Mutating a nanobody against a RelE/ParE family toxin

The target was a type II toxin-antitoxin system RelE/ParE family toxin from the Terrabacteria group.

Target sequence: MYEIIFYDTADGKCPVQDFLDSLDSKFLAKTLRTIDLLETNGPLLREPYSKPLENGIFELRTKHGSDINRVFYFFIIGQKIILTNGIIKKTNKTPKSAIDLAKKYKTDYEWRHRNEQL

Starting nanobody, numbered sequentially along the chain: QVQLQESGGGLVQPGGSLRLSCAASGLTAIYYPMSWYRQAPGKERELVATTNNRGSVIQYADSVKGRFTISRDNAKNTVSLQMNSLKPEDTAVYYCNLLALLRGGVYDYWGQGTQVTVSS

Backbone model:
């Protein structure tokens, strides 16, 4: 079982919390259950729930009706999973800007925690 | 193991005020918004207000905007609902709700409810 951690920016914002707060209650409940599947399965989680992207970034997918949301994440040492940011899109195509933001957050997290990961 | 305890309900005249409180015990969670719901006799339970882990207000029902204020004290693990300018239409059982992402699961907890009666 992996540990789920929400990424915080240096000034204390939590993009995943802000994203979850924007969801209606049914979509939120489904999204939390999908995050629980990630916690349980870790790197074994596969499509349709998880897709590897680039630079060690993965996307976690939750479907509710015609809407799909995506929460981006990466692994660190110690069976830990860092959730970076989330989006809602009706298409299967993940925007480059959302992936780039996830990469920026991963870089920031790794730099600020560099002495803990050695 | 998470337990929710509401308090602060009662009988009040129109235009009066009450403050509801909800204490959560046994909670260690990653994400746990807390909400107030209410249910009047013969009606469906409705959302009143929601706040997140950090005390930011997420939502108020339109019928209570400007009159009710949700707040959160994370040191005491409590959420409060300040209800001002109360109307007979606010008469209901008020429930505390917590939707939590815990290590090992997702849980939807409800308190027992507290009665609010607004009447002359």
């Amino acid at each position: 079982m992996y540990e789920i951690i929400f990424y915080d920016t240096a000034d204390g914002k939590c993009p995943v919390q802000d994203f979850l707060d924007s969801l209606d209650s049914k979509f939120l409940a489904k999204t939390l259950r999908t995050i629980d599947l990630l916690e349980t399965n870790g790197p074994l989680l596969r499509e349709p729930y998880s897709k590897p992207l680039e630079n060690g970034i993965f996307e976690l997918r939750t479907k509710h009706g015609s809407d799909i949301n995506r929460v981006f994440y990466f692994f660190i040492i110690g069976q830990k999973i860092i959730l970076t940011n989330g989006i809602i899109k009706k298409t299967n195509k993940t925007p480059k800007s959302a992936i780039d933001l996830a990469k920026k957050y991963k870089t920031d997290y790794e730099w600020r925690h560099r002495n803990e990961q050695l | 193991q998470v337990q929710l305890q509401e308090s602060g309900g009662g009988l009040v005249q129109p235009g009066g005020s009450l403050r509801l409180s909800c204490a959560a015990s046994g909670l260690t969670a990653i994400y746990y918004p807390m909400s107030w719901y209410r249910q009047a006799p013969g009606k469906e339970r409705e959302l009143v207000a929601t706040t997140n882990n950090r005390g930011s207000v997420i939502q108020y029902a339109d019928s209570v905007k400007g009159r009710f204020t949700i707040s959160r004290d994370n040191a005491k693990n409590t959420v409060s609902l300040q209800m001002n300018s109360l109307k007979p239409e606010d008469t209901a059982v008020y429930y505390c709700n917590l939707l939590a992402l815990l290590r090992g699961g997702v849980y939807d907890y409800w308190g027992q409810g507290t009665q609010v009666t607004v009447s002359s």

All structures and binding effects described here were predicted by computation, and none was measured.

The first variant carried G105→D in CDR3, which seemed, in the predictions, to be highly unfavorable to binding. The glycine had sat at the fringe of the target's D36 and E39, both acidic residues on a helix. The mutant could not be placed reliably, but an added carboxylate would probably be repelled there, and the loop may also have needed glycine's backbone freedom. The starting design remained the incumbent, the best so far.

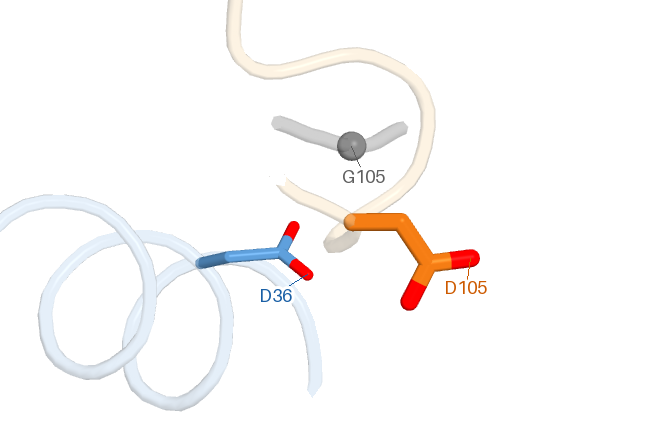
G105→D overlaid on the earlier pose near target D36, with the old side chain gray, the new one orange and target residues blue. In every panel, a dashed line is a polar contact in that particular model; some don't hold up in repeat predictions, and the text doesn't count them.

With Y31→R in CDR1, the binder was predicted to hold the target far less tightly. The tyrosine had nestled among the target's F6, Q17, L20, L28 and L32 while hydrogen bonding to D21. Arginine gave no dependable model of the complex. It can donate hydrogen bonds, but a flexible, charged chain is presumably a poor substitute for an aromatic ring in such greasy surroundings. The tyrosine stayed.

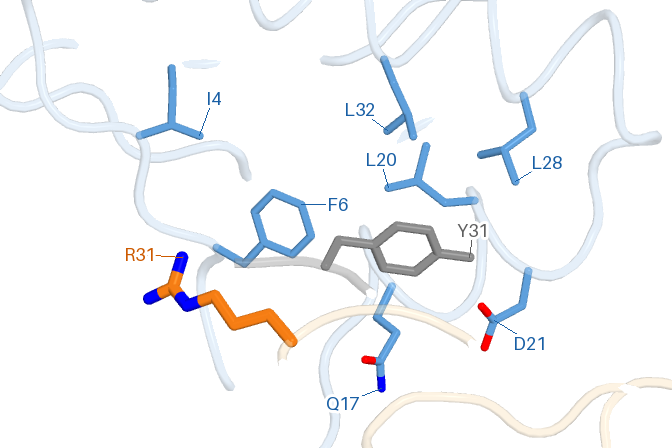
Y31→R overlaid on the earlier pose, among target F6, Q17, L20, D21, L28 and L32.

Under R54→N in CDR2 together with G105→A, the computed affinity fell steeply. The arginine had formed a salt bridge with the target's D8 and leaned against Q17. Asparagine is too short and uncharged to reproduce that, while alanine put a methyl group close to the target's D36 and E39. The binding geometry became uncertain, either mutation could have been responsible, and neither was kept.

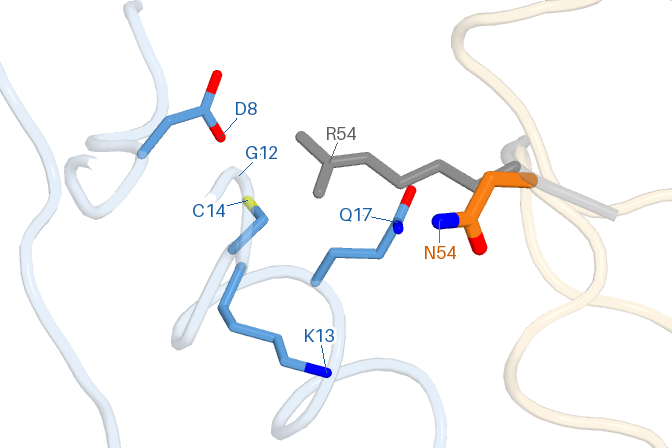
R54→N overlaid on the earlier pose, near target D8 and Q17.

L102→V and G104→L, both in CDR3, greatly weakened predicted binding and were discarded. The leucine at 102 had only grazed the target's E39, whereas G104 had hydrogen bonded to it through the backbone. No convincing complex emerged. A bulky residue at 104 might distort the loop that presents this backbone to the glutamate, although the pair did not separate that effect from the valine's.

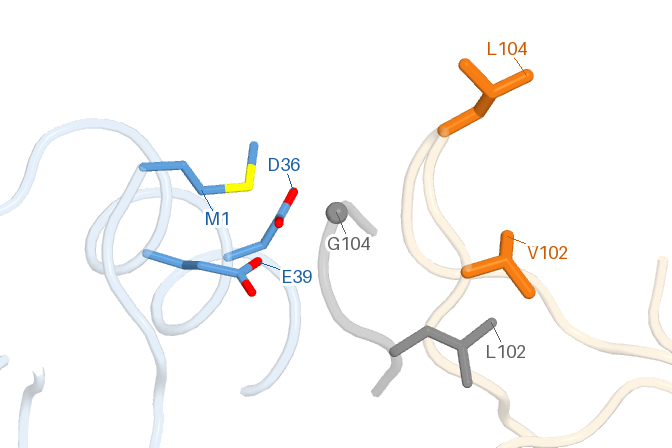
G104→L and L102→V overlaid on the earlier pose, near target M1, D36 and E39.

The binder with L101→N and G105→A was a much weaker predicted hit than the incumbent. L101 in CDR3 had covered the target's F6, L32 and I35, a hydrophobic patch where a strand meets a helix. Asparagine is similar in size, but its amide would find little to hydrogen bond with on those side chains. With the pose unresolved and the glycine near the target's D36 also replaced, the cause remained open. Both mutations were dropped.

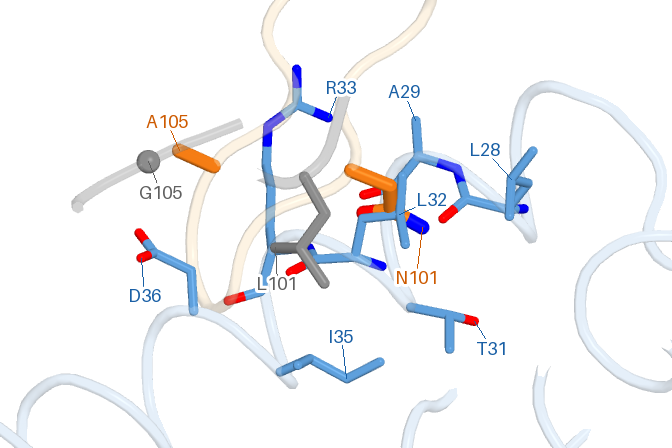
L101→N and G105→A overlaid on the earlier pose, near target L32, I35 and D36.

Under Y31→Q and N52→V, the interface was expected to become weaker. Both original residues had hydrogen bonded to the target's D21, Y31 from CDR1 and N52 from CDR2. Valine's side chain cannot do so, and glutamine lacks the ring that had lain against the target's F6 and nearby leucines. Those losses were plausible causes, though the new contacts could not be trusted and did not reveal why the penalty was milder than for arginine at 31. The incumbent stood.

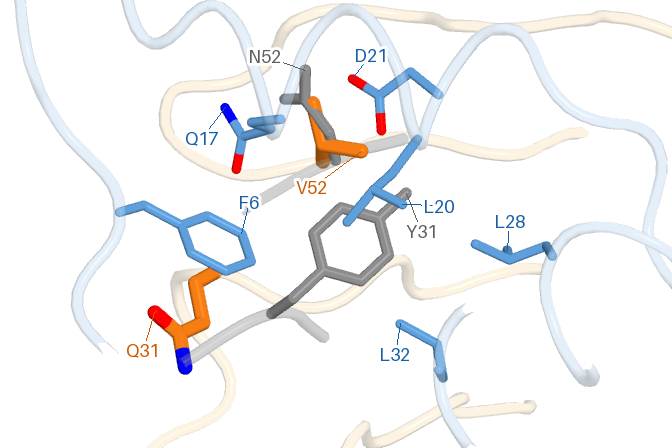
Y31→Q and N52→V overlaid on the earlier pose, near target F6, L20, D21, L28 and L32.

It seemed that R103→N and V106→S, placed in the incumbent's CDR3, were strongly unfavorable to computed binding. R103 had loosely approached the target's M1, Y2, E3 and E39, and V106 had rested on its L32. The variant found no well-defined position. It had given up both a positive charge near two glutamates and a nonpolar contact with the helix, either of which could have mattered, and it was set aside.

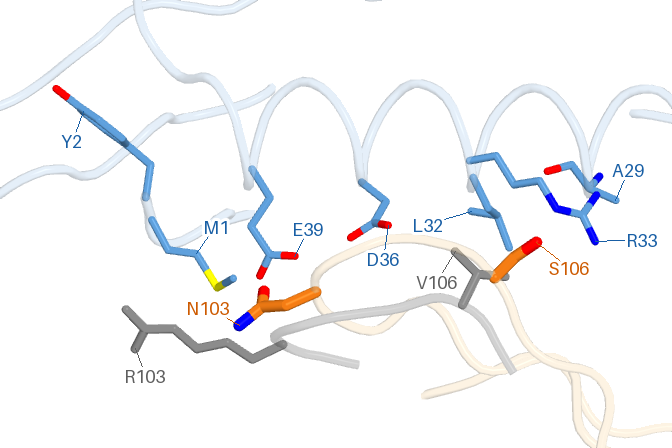
R103→N and V106→S overlaid on the earlier pose, near target M1, L32 and E39.

With N52→D and V106→T, the binder appeared in the model to bind much less tightly. Aspartate would turn a hydrogen-bond partner of the target's D21 into a like charge. Threonine keeps valine's branched shape but would bring a hydroxyl toward the target's L32. Both looked like chemical mismatches, but the pose was too uncertain to confirm either, and neither went forward.

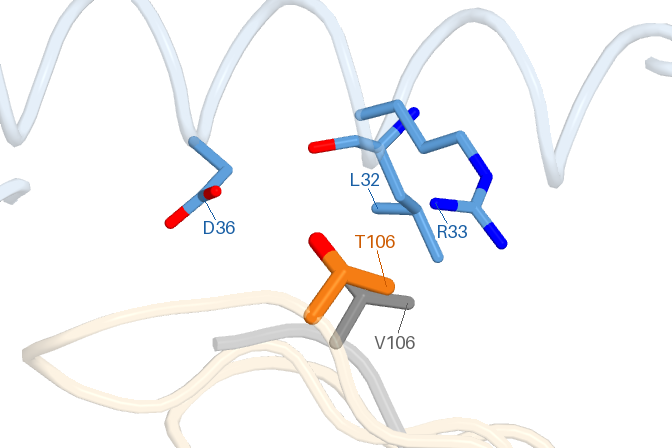
V106→T beside target L32, R33 and D36.

Under N52→G and G105→R, the predicted affinity dropped sharply. Glycine removed the side chain that had bonded to the target's D21. Arginine at 105 might have been expected to suit the target's D36 and E39, yet no reliable complex formed and the pair was rejected. Acidic, small and basic replacements for G105 had now all appeared in poor variants. That suggested a need for glycine itself, although only aspartate had been tested alone.

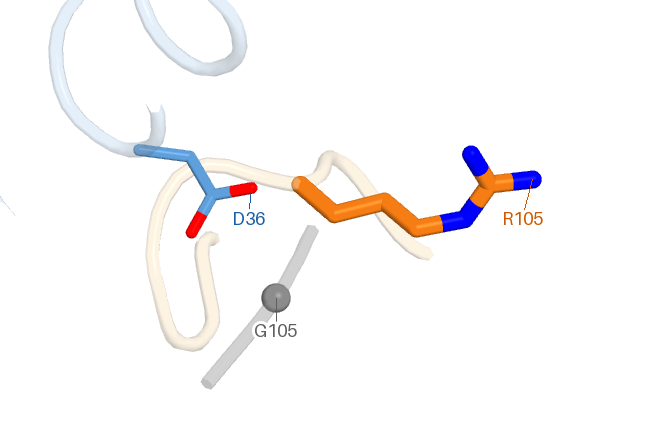
G105→R overlaid on the earlier pose, beside target D36.

L99→R in CDR3 severely weakened modelled binding. The leucine had lain against the target's L28 and L32, neighbors on one face of the helix. Where the arginine would sit could not be established, but burying a charge against those leucines would probably be costly. L99 was retained.

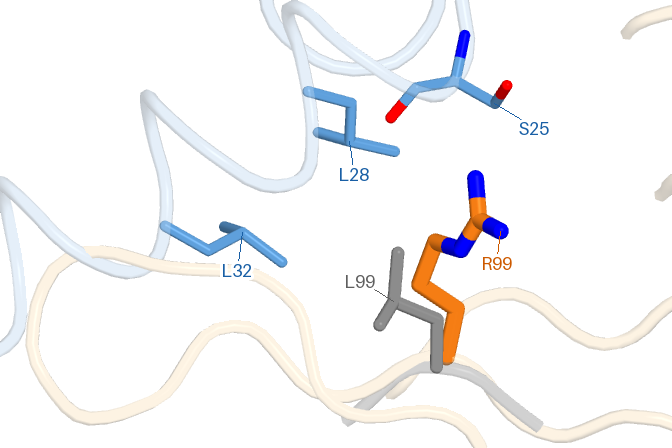
L99→R overlaid on the earlier pose, near target S25, L28 and L32.

The binder with I30→L in CDR1 was a stronger predicted hit than the incumbent. Isoleucine had contacted the target's F6, and leucine kept that contact while also reaching I4 on the same strand. Moving the branch point of the side chain apparently let it cover more of this nonpolar surface in that design. The variant became the incumbent.

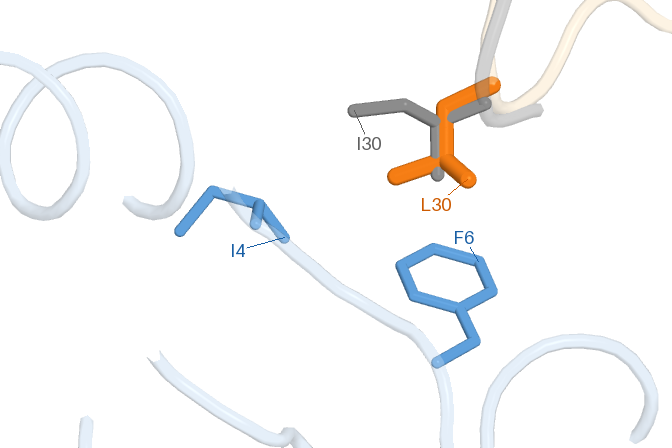
I30→L against target I4 and F6.

Under L99→W and R103→Y, the computed interface became much weaker. Tryptophan is hydrophobic, but it may have been too large for the space that leucine had occupied against the target's L28 and L32. Tyrosine meanwhile removed the positive charge hovering near the target's E3 and E39. Without a credible pose the two effects could not be disentangled, and the incumbent was unchanged.

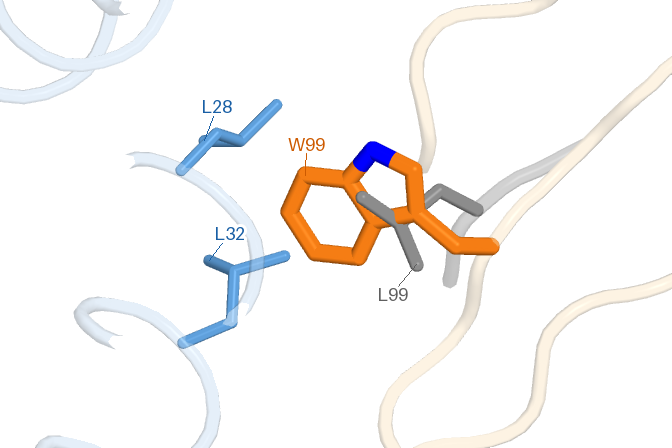
L99→W overlaid on the earlier pose, beside target L28 and L32.

P33→V in CDR1 seemed from the calculation to be favorable to binding. The proline had made no persistent contact, and the valine only brushed the target's L28. So light a touch hardly accounted for the gain. Removing proline's backbone constraint may have helped the loop settle, but that was conjecture. The valine joined L30 in the new incumbent.

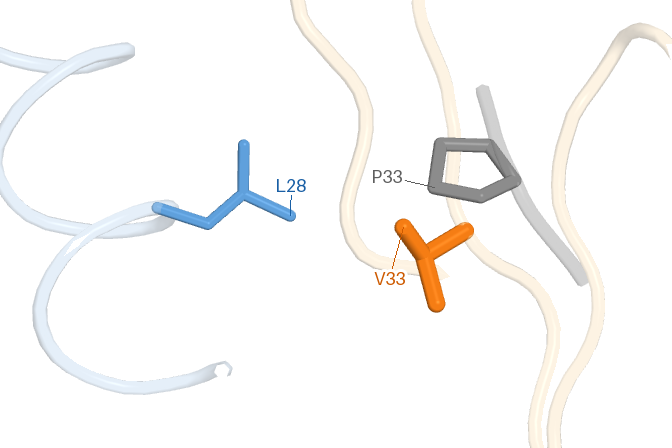
P33→V near target L28.

With L102→G and V106→L, the binder was predicted to bind more tightly. Position 102 remained marginal to the target's E39. V106 had by then been touching the target's L32 and R33, and the longer leucine extended that contact to D36, adding a backbone hydrogen bond to it as the binder's G105 lost one. In CDR2, R54 exchanged a hydrogen bond to the target's Q17 for a salt bridge with D18, and Q59 gained hydrogen bonds to the side chain and backbone of the target's S25. Fuller coverage of the helix was an attractive explanation, but the glycine could also have let the loop readjust. Both mutations were carried forward.

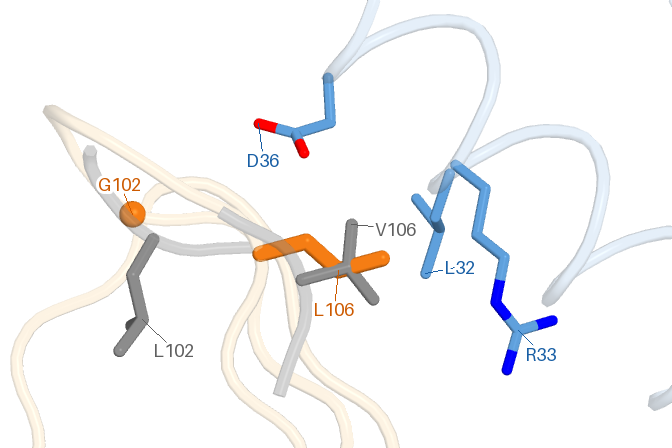
V106→L and L102→G, with target L32, R33 and D36.

Under R54→W, the modelled affinity moved downward. Tryptophan still leaned on the target's Q17, but the salt bridge with D18 disappeared, as did the hydrogen bond from the binder's neighboring N53 to Q17. This polar edge of the site probably suited a flexible, positive side chain better than a bulky ring. The arginine was kept.

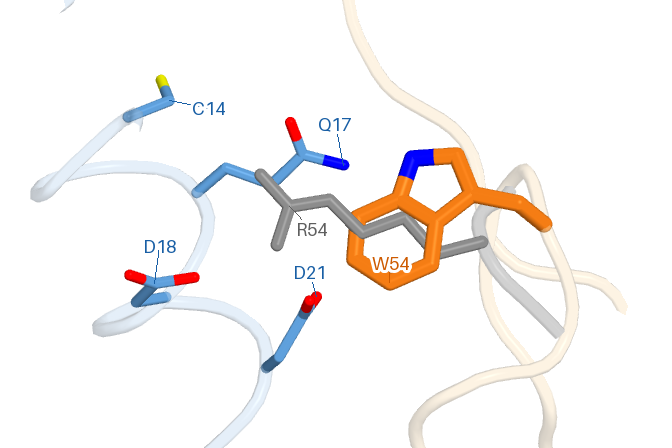
R54→W near target Q17, D18 and D21.

D108→E in CDR3 had essentially no effect on predicted binding. The aspartate had been in faint contact with the target's R33, and the longer glutamate made no lasting contact at all. The binder's V33 and I58 settled against the target's L28, while hydrogen bonds from Q59 to the target's S25 side chain and from L106 to its D36 were lost. Position 108 seemed peripheral, and the incumbent kept its aspartate.

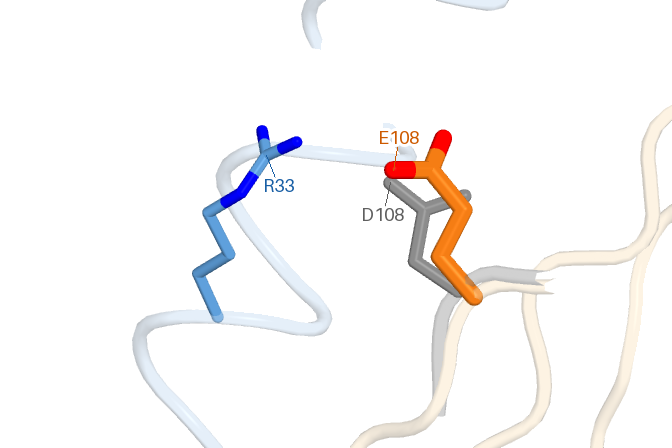
D108→E near target R33.

The binder with V33→Q and Q59→R was a weaker hit than the incumbent in the predictions. Glutamine at 33 pressed more closely on the target's L28 than valine had. At 59, arginine abandoned the target's S25 and bonded to the backbone of D21 and L23. The binder's S56 and V57 also engaged the target's D21, while L106 lost its hydrogen bond to D36. The new contacts evidently did not compensate, perhaps because a polar amide now faced a leucine or because CDR2 had shifted. Neither mutation was adopted.

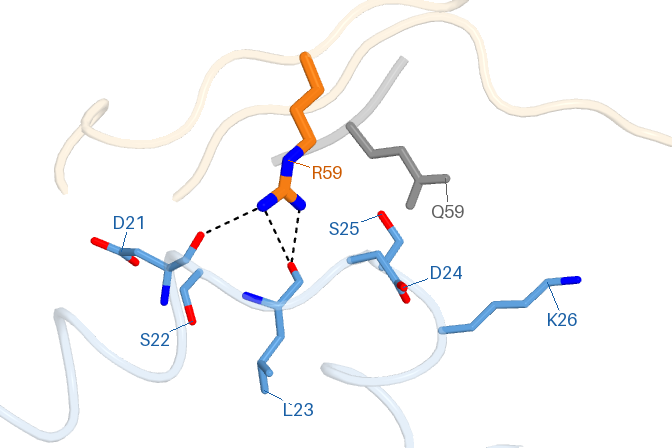
Q59→R near target D21, L23 and S25.

Under L30→I and N52→S, the interface was expected to become stronger. The restored isoleucine now touched both I4 and F6 of the target, just as leucine had, and serine preserved the hydrogen bond to D21. The binder's S56 also came to rest on the target's D21 and hydrogen bond to it, and I58 met the target's L28, although L106 lost its backbone bond to D36. The smaller serine may have let CDR2 draw closer while keeping a donor that valine, aspartate and glycine had lacked, but it was never tested alone. Both mutations were kept.

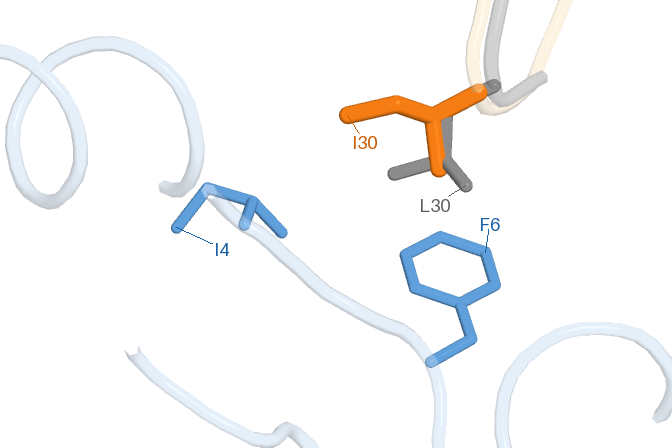
L30→I against target I4 and F6.

That variant was the best of the run, with a confidently modelled interface and far better predicted binding than the starting design. Since position 30 had returned to isoleucine, it differed from the start by P33→V, N52→S, L102→G and V106→L.

Final sequence: QVQLQESGGGLVQPGGSLRLSCAASGLTAIYYVMSWYRQAPGKERELVATTSNRGSVIQYADSVKGRFTISRDNAKNTVSLQMNSLKPEDTAVYYCNLLALGRGGLYDYWGQGTQVTVSS

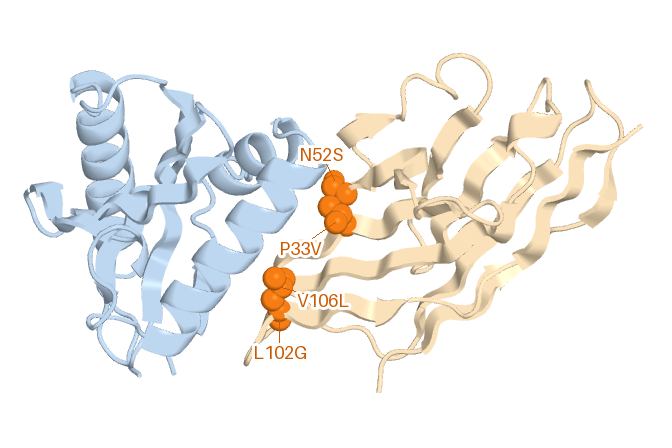
The whole final complex, with the target pale blue, the binder pale orange and the side chains that differ from the start as orange spheres.

For this target, the predictions favored a binder that covered the nonpolar surface formed by the target's I4, F6, L20, L28, A29, L32 and I35. On the binder, that meant tyrosine at 31, isoleucine or leucine at 30, isoleucine at 58 and leucines at 99, 101 and 106, with valine preferred to proline at 33. Arginine at 31 or 99 was strongly disfavored, and every variant that put a polar residue at 31, 99, 101 or 106 fared worse, though most carried a second mutation.

Around that core, the predictions favored hydrogen-bond donors and positive charge. The binder's Y31, S52 and S56 converged on the target's D21, N53 and R54 met its Q17, and Q59 bonded to the backbone of its S25. In CDR3, R103 paired with the target's E3, and the backbones of G104 and G105 bonded to its E39. The computed results argued for keeping those glycines, for arginine over a bulky aromatic at 54, and against placing an acidic side chain opposite the target's D21, D36 or E39.